Mutating a minibinder against 8-oxo-dGTP diphosphatase

The target was 8-oxo-dGTP diphosphatase from Alphaproteobacteria.

Target sequence: MKLNIAIGILRKKNSFLITSRPYPKNYHGYWEFPGGKVEKSEFLIEALYREIYEELSLRINLNKVIYFYSYKIKRGKIFYNLNFFLCFDWIGKIKPMEGQKFVWIKKKNFKNYKILKSNSRIILKLISFPHCH

Starting binder sequence: MLSEEELVKKMAKIVMKLLGEKVTPETEKEYKEMMRKNVENLKVVERLLKKGRPAKTRFGNYILIIKNGELKKKEVKQ

Backbone model:
Amino acid sequence: MKLNIAIGILRKKNSFLITSRPYPKNYHGYWEFPGGKVEKSEFLIEALYREIYEELSLRINLNKVIYFYSYKIKRGKIFYNLNFFLCFDWIGKIKPMEGQKFVWIKKKNFKNYKILKSNSRIILKLISFPHCH
Amino acid sequence: MLSEEELVKKMAKIVMKLLGEKVTPETEKEYKEMMRKNVENLKVVERLLKKGRPAKTRFGNYILIIKNGELKKKEVKQ
């Protein structure tokens, strides 16, 4: 069984938004980039918009997103295709709608947080960029 | 008028500069592949802007369109 996941890497200056997984979700207390499952009738970019709006009350500017990276992971019998978008512009103020915490962090500070293992590859890619401190 | 490959090359260079990525043959190839996927996304965005697409829910029919960079629902009258 294969599922597509749309994930937003929201960037503000040199910082990236991560959110915590709230109780009672699996891995509660771990941090991740916001996102979720693509529904049967959605394009990836539609799912991205919907998930960010539902989770954070933000309306991302679809003219200022970049499909950045993708990879597959397996959990049990399910294959997840993770699709990461860089997001540079949105309307609204962050309001966590699912009980999650959030923080804006610089790439050097990712090591200070318990990050879901599924997000480790994209974090390694982001850390490799030399211009952020 | 740019070909799709010329557009991909231009977008890759812009994004690499924006992200501070070092330009090498390996990174340029990687970013061009990403930009090909972005060209497909841009086609989807353009289609949503131009016509929208039908979306059905148990609460009614609507067309998804992009207006001013936002994804909007426009209710389809019967």

Every structure and binding outcome described here was predicted by computation, and none came from an assay.

The first variant changed binder arginine 53 to glutamate, and predicted affinity fell relative to the starting design, which remained the baseline. This loop arginine had formed a salt bridge with target Glu46, hydrogen-bonded to the backbone of Ser41 and rested against Phe43. The variant could not be placed reliably, but a negative charge beside Glu46 would plausibly turn attraction into repulsion.

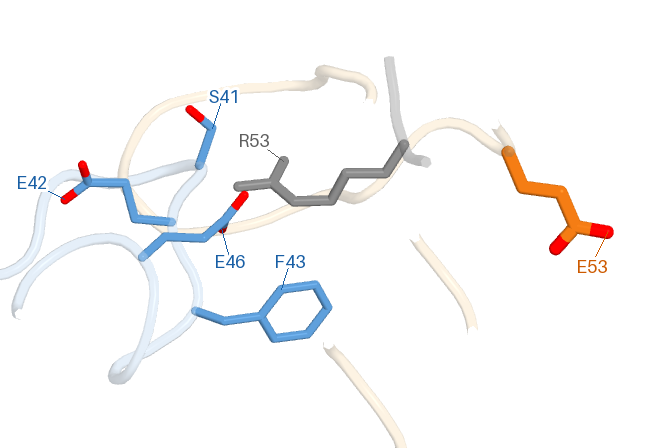
Arginine 53 to glutamate, overlaid on the earlier pose near target Ser41, Phe43 and Glu46, with the old side chain gray, the new one orange and target residues blue. Throughout, dashed lines are the polar contacts of just the one model drawn; the description keeps to bonds found in a majority of the models.

For leucine 19 to isoleucine, in the first helix, the predicted verdict was strongly favorable. Leucine had lain against target Phe68 and Leu86. Isoleucine kept Phe68 and traded Leu86 for Phe129, adding a backbone-to-backbone hydrogen bond there, while binder Tyr31 gained contact with target Tyr69. Branching closer to the backbone may have suited this aromatic patch better. The variant became the baseline.

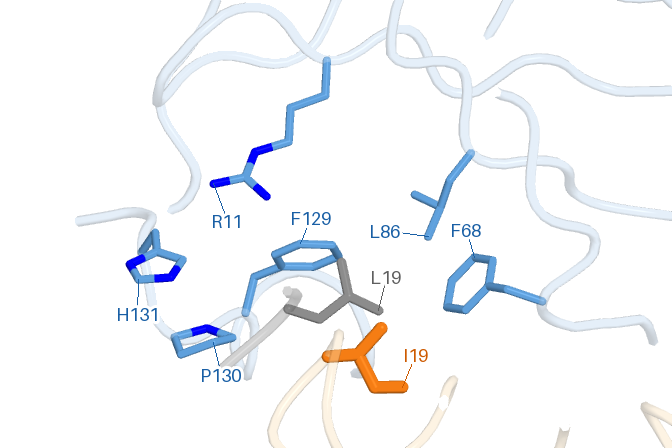
Leucine 19 to isoleucine, near target Phe68, Leu86 and Phe129.

The modelled effect of arginine 47 to tyrosine, judged against that baseline, was a large reduction in binding. The arginine, in the third helix, had only grazed target Phe43, and the variant had no dependable pose. So faint a contact did not explain the loss.

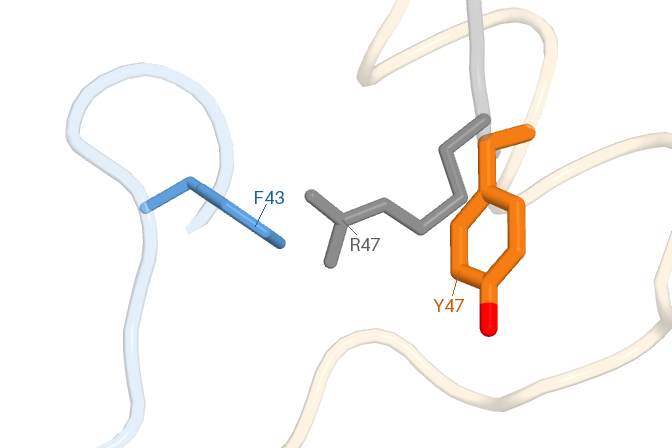
Arginine 47 to tyrosine, near target Phe43.

As a result of threonine 57 to serine, predicted affinity rose, and the mutation was carried forward. Neither residue held a steady contact with the target from this loop, and binder Met34 actually lost its contact with target Ser70. The contacts left the gain unexplained.

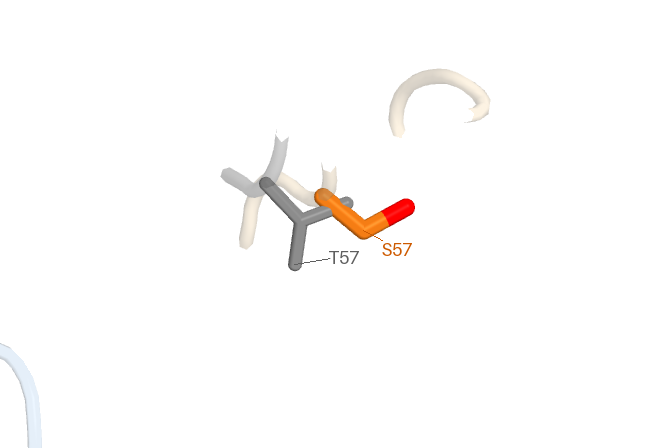
Threonine 57 to serine, with no target residue close enough to draw.

Turning to leucine 48 to glutamine, the computed verdict was strongly unfavorable. This third-helix leucine had merely brushed target Ile45 and Glu46, yet with glutamine the binder found no convincing placement. A polar side chain may have disturbed hydrophobic packing that supported the binding surface.

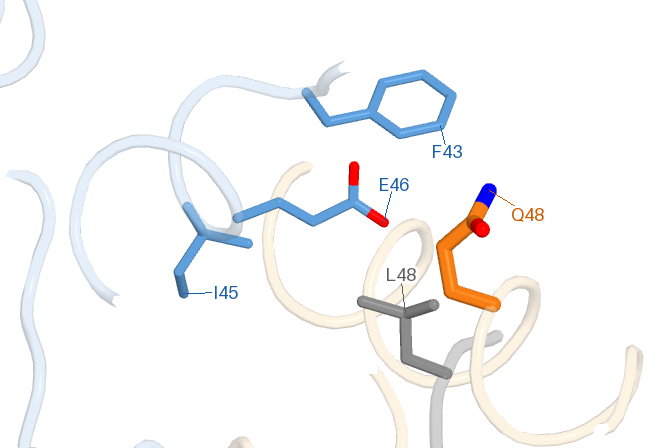
Leucine 48 to glutamine, near target Phe43, Ile45 and Glu46.

Glutamate 21 to lysine brought a large reduction in predicted binding. From the loop after the first helix, glutamate had formed a salt bridge with target Lys125. Lysine, carrying the same charge as that partner, made no lasting contact, and binder Glu30 also came away from target Tyr69. The lost charge pairing was a likely cause.

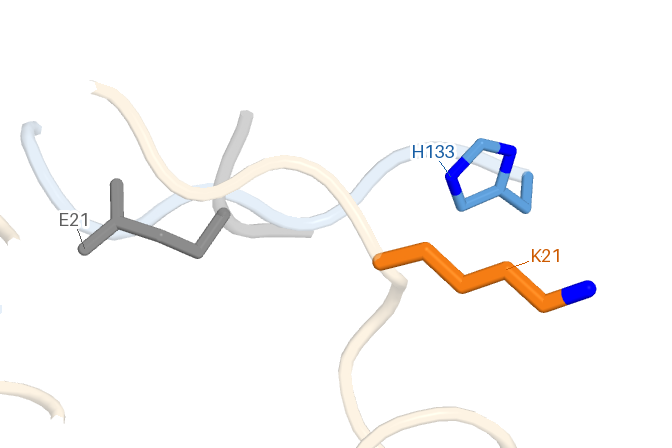
Glutamate 21 to lysine, with the old binder overlaid on the new pose and target His133 drawn.

With asparagine 38 to glutamine, modelled affinity declined. Asparagine had sat against target Tyr67, and the longer glutamine kept that contact and added a hydrogen bond to its backbone. However, the binder shifted: its Val15 and Ile19 left target Phe68, and its Glu30 lost a salt bridge with target Lys125. The new bond apparently did not repay the disruption elsewhere.

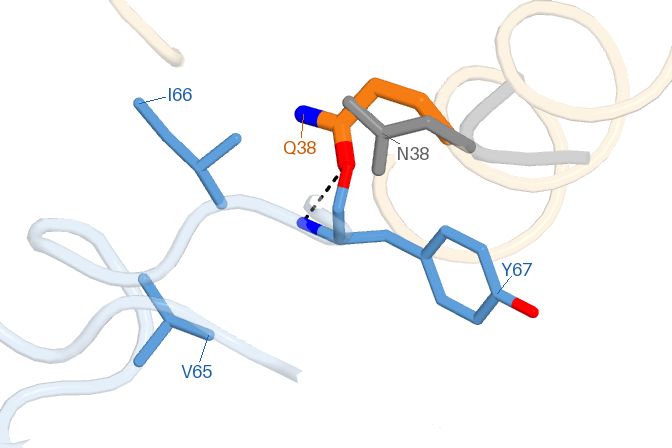
Asparagine 38 to glutamine, near target Val65, Ile66 and Tyr67.

The predicted verdict on tyrosine 31 to isoleucine was strongly unfavorable. The tyrosine ring, on the second helix, had leaned against target Tyr69, whereas isoleucine made no steady contact. The salt bridge from binder Glu21 to target Lys125 also disappeared, suggesting that the ring's reach helped seat this whole region.

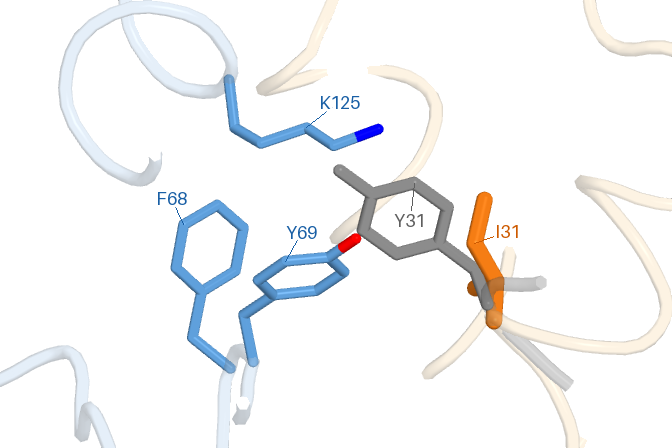
Tyrosine 31 to isoleucine, near target Phe68, Tyr69 and Lys125.

Judged against the baseline, glutamate 70 to lysine greatly reduced computed binding. Glutamate, on the second strand, had paired with target Arg59 and contacted Ile91. Lysine only skimmed Tyr49 and Ile91. The result could have reflected either the missing salt bridge or a positive charge arriving near an arginine.

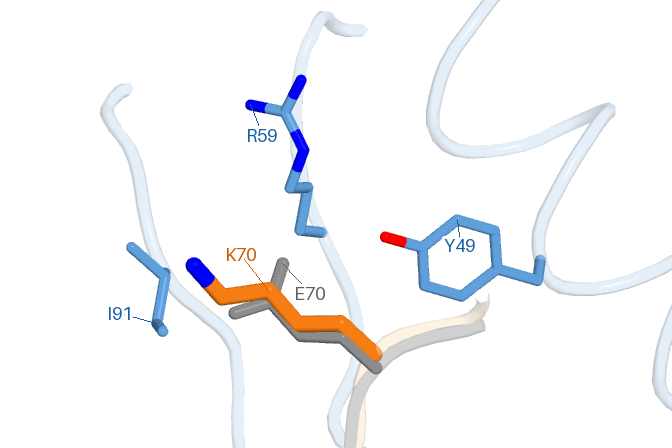
Glutamate 70 to lysine, near target Tyr49, Arg59 and Ile91.

As a result of glutamate 30 to arginine, much predicted affinity was lost. This second-helix glutamate had lain against target Tyr69, hydrogen-bonded to it and formed a salt bridge with Lys125. Arginine instead put a positive charge close to Lys125, and the binder moved. As at binder position 21, an acidic residue seemed the better partner for that lysine.

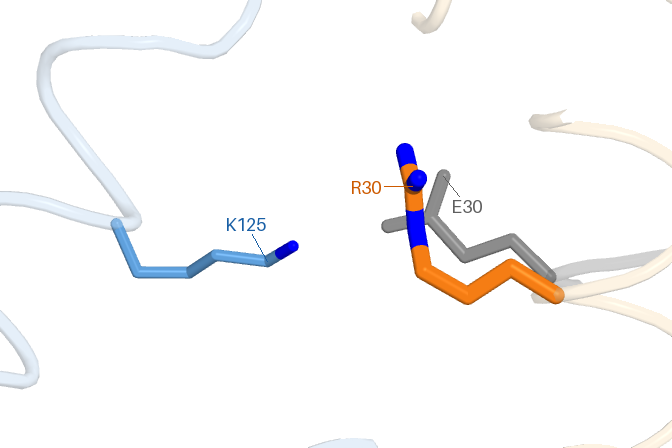
Glutamate 30 to arginine, with the old binder overlaid on the new pose near target Lys125.

For glutamate 70 to alanine, the modelled verdict was neutral, and the baseline was kept. Alanine gave up the contacts with target Arg59 and Ile91 and settled against Tyr49, while binder Val45 gained contact with target Ile45. The salt bridge thus looked dispensable, so the earlier lysine had probably suffered from its own charge or length.

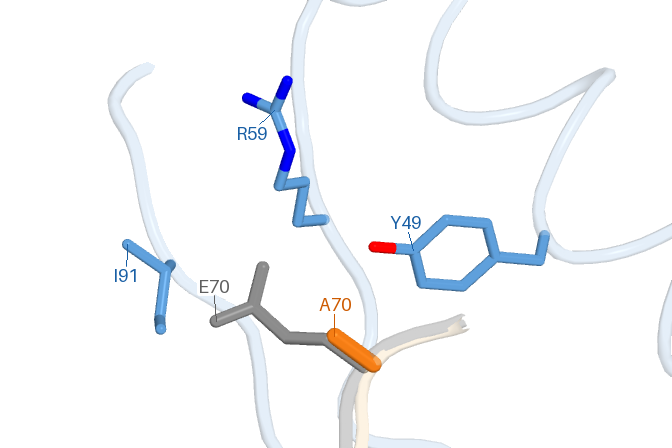
Glutamate 70 to alanine, near target Tyr49, Arg59 and Ile91.

The effect of leucine 64 to phenylalanine was a large reduction in predicted binding. Leucine, on the first strand, had nestled against target Glu46. Phenylalanine held no steady contact, and the binder was repositioned, with its Ile19 and Met35 leaving target Phe68. The rigid ring may have been too bulky for the space.

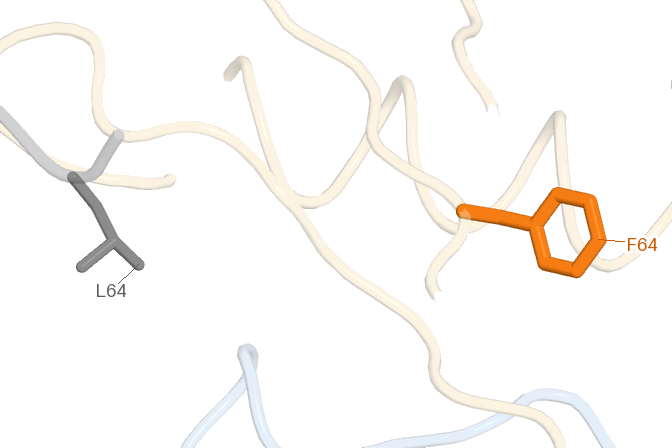
Leucine 64 to phenylalanine, with the old binder overlaid on the new pose and no target residue close enough to draw.

After glutamate 21 to threonine, computed affinity dropped sharply. The short, neutral threonine could not replace the salt bridge with target Lys125, and binder Glu30 and Tyr31 both lost target Tyr69. Neutralizing this position had now proved costly, as had reversing its charge, which suggested that the salt bridge itself mattered, unlike the one at binder position 70.

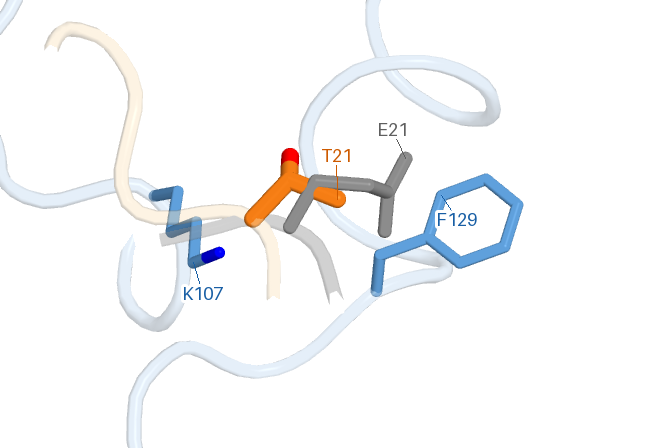
Glutamate 21 to threonine, with the old binder overlaid on the new pose and target Lys107 and Phe129 drawn.

Looking at leucine 48 to arginine, the predicted verdict was strongly unfavorable. Leucine's light contacts with target Ile45 and Glu46 gave way to a complex with no trustworthy arrangement, even though arginine could in principle pair with a glutamate. Together with the glutamine variant, this pointed to a need for a hydrophobic side chain here.

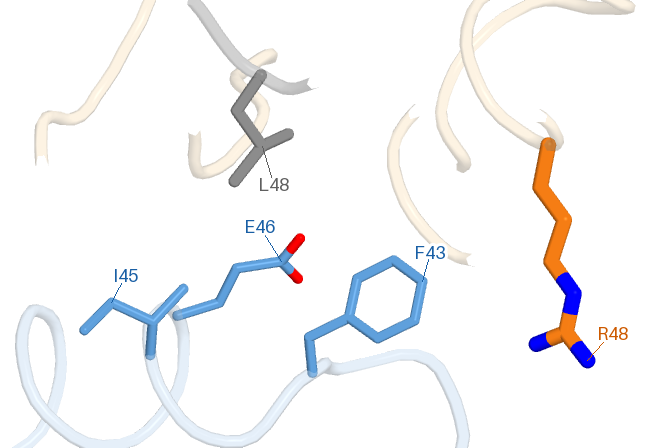
Leucine 48 to arginine, overlaid on the earlier pose near target Phe43, Ile45 and Glu46.

Asparagine 41 to serine caused a large reduction in modelled binding. This third-helix asparagine had been in marginal contact with target Ile45, Tyr67 and Phe85, and the variant's position was uncertain. Serine is shorter and lacks the amide, but those weak contacts did not account for so large an effect.

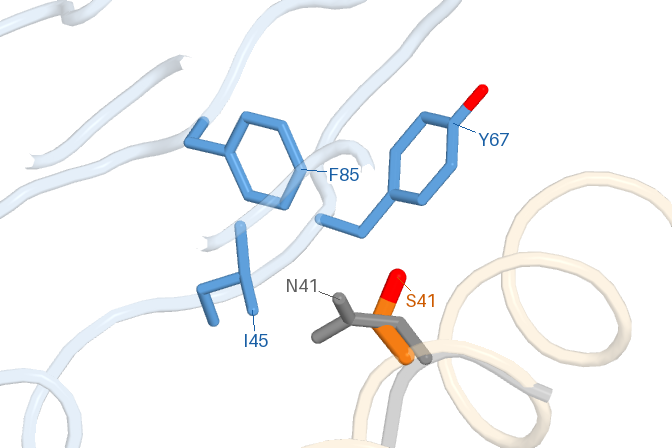
Asparagine 41 to serine, near target Ile45, Tyr67 and Phe85.

As a result of glycine 69 to valine, predicted affinity fell steeply. Glycine, in the loop between the strands, had made a backbone-to-backbone hydrogen bond with target Leu62, and the variant yielded no reliable pose. Glycine permits tight turns and close approaches, and a branched side chain probably hindered one or both.

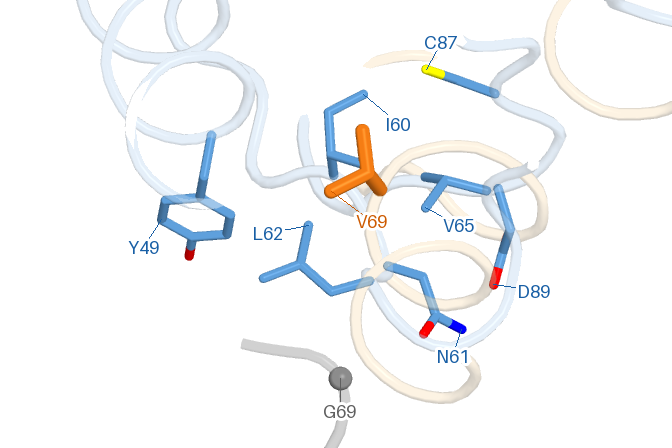
Glycine 69 to valine, overlaid on the earlier pose near target Tyr49, Asn61 and Leu62.

For arginine 53 to threonine, the computed verdict was strongly unfavorable. Threonine stayed against target Phe43 but lost the salt bridge with Glu46 and the hydrogen bond to the Ser41 backbone. Since both an acidic and a neutral replacement had fared poorly, arginine's long, positively charged side chain appeared to be useful in these baselines.

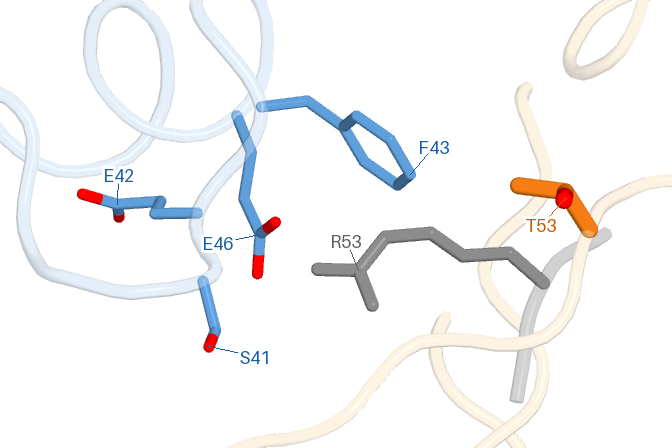
Arginine 53 to threonine, near target Ser41, Phe43 and Glu46.

The effect of phenylalanine 59 to aspartate on predicted binding was an improvement, and this variant became the baseline. The loop phenylalanine had no steady partner on the target, whereas aspartate rested against Ser41. Elsewhere, binder Val15 and Leu18 gained target Ile66 and binder Met34 gained a backbone hydrogen bond to target Tyr67, although binder Ile19 left target Phe68. A small polar residue may have let the loop settle against this polar part of the target.

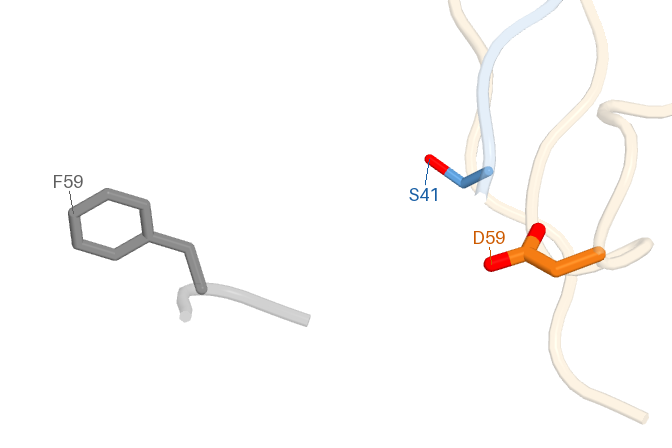
Phenylalanine 59 to aspartate, with the old binder overlaid on the new pose near target Ser41.

With serine 57 to phenylalanine, much predicted affinity was lost. Serine now lay just within reach of target Ser41 and Phe43, but phenylalanine made no lasting contact. The binder shifted, separating its Leu18 from target Ile66 and its Asn38 from target Leu44. Given the earlier gain on replacing threonine with serine, this position seemed to prefer a small side chain.

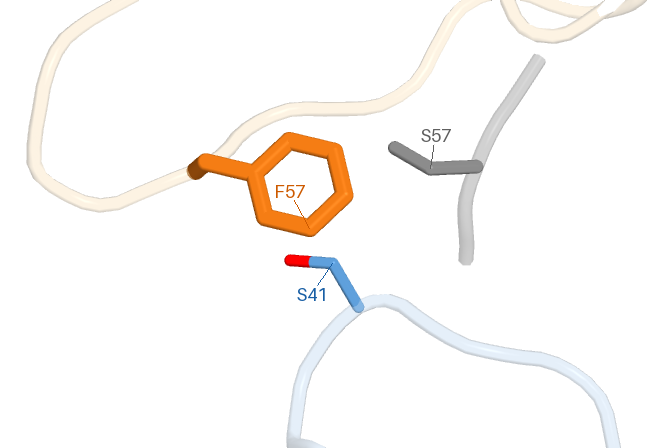
Serine 57 to phenylalanine, with the old binder overlaid on the new pose near target Ser41.

The best design overall combined leucine 19 to isoleucine, threonine 57 to serine and phenylalanine 59 to aspartate. It was predicted to bind far better than the starting design, with a confidently modelled interface.

Final binder sequence: MLSEEELVKKMAKIVMKLIGEKVTPETEKEYKEMMRKNVENLKVVERLLKKGRPAKSRDGNYILIIKNGELKKKEVKQ

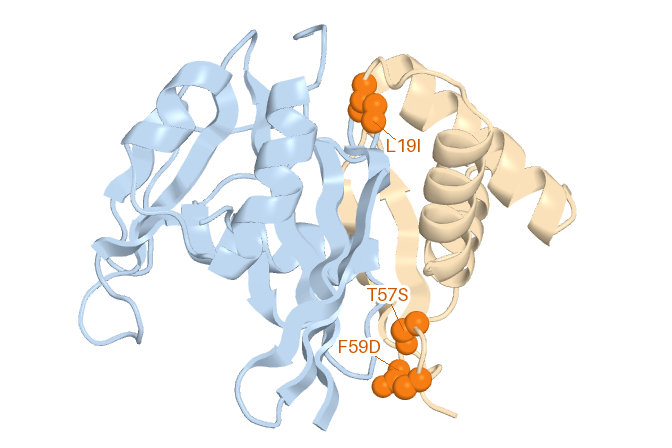
The whole final complex, with the target pale blue, the binder pale orange and side chains that differ from the start as orange spheres.

For this target, the predictions favored hydrophobic side chains over its Ile66, Phe68, Phe88 and Phe129, supplied by binder Met11, Val15, Leu18, Ile19 and Met35. They favored acidic residues at binder positions 21 and 30 facing target Lys125, and tyrosine at 31 against target Tyr69. Binder Asn38, which in the final model hydrogen-bonded to target Tyr67, Ser70 and Asn83, was preferred to the longer glutamine. Binder Asn41, against target Leu44 and Ile45, was preferred to the shorter serine.

Around target Ser41, Phe43 and Glu46, the predictions favored small polar residues at binder positions 57 and 59 and leucine at 48 and 64. In the final model, binder Arg58 engaged target Ser41, while binder Tyr62 and Lys73 bonded to target Glu46. Binder Arg47 and Arg53 outperformed their replacements, though neither was among the final contacts. Binder Gly69 allowed a backbone bond to target Leu62, which binder Leu49, Ile66 and Leu71 also covered, and position 70 accepted glutamate or alanine.

The changes the predictions argued against were like charges near target Lys125, Arg59 or Glu46, loss of the acidic group at binder position 21, polar residues at 48, aromatic rings at 47, 57 or 64, and a branched side chain at 69.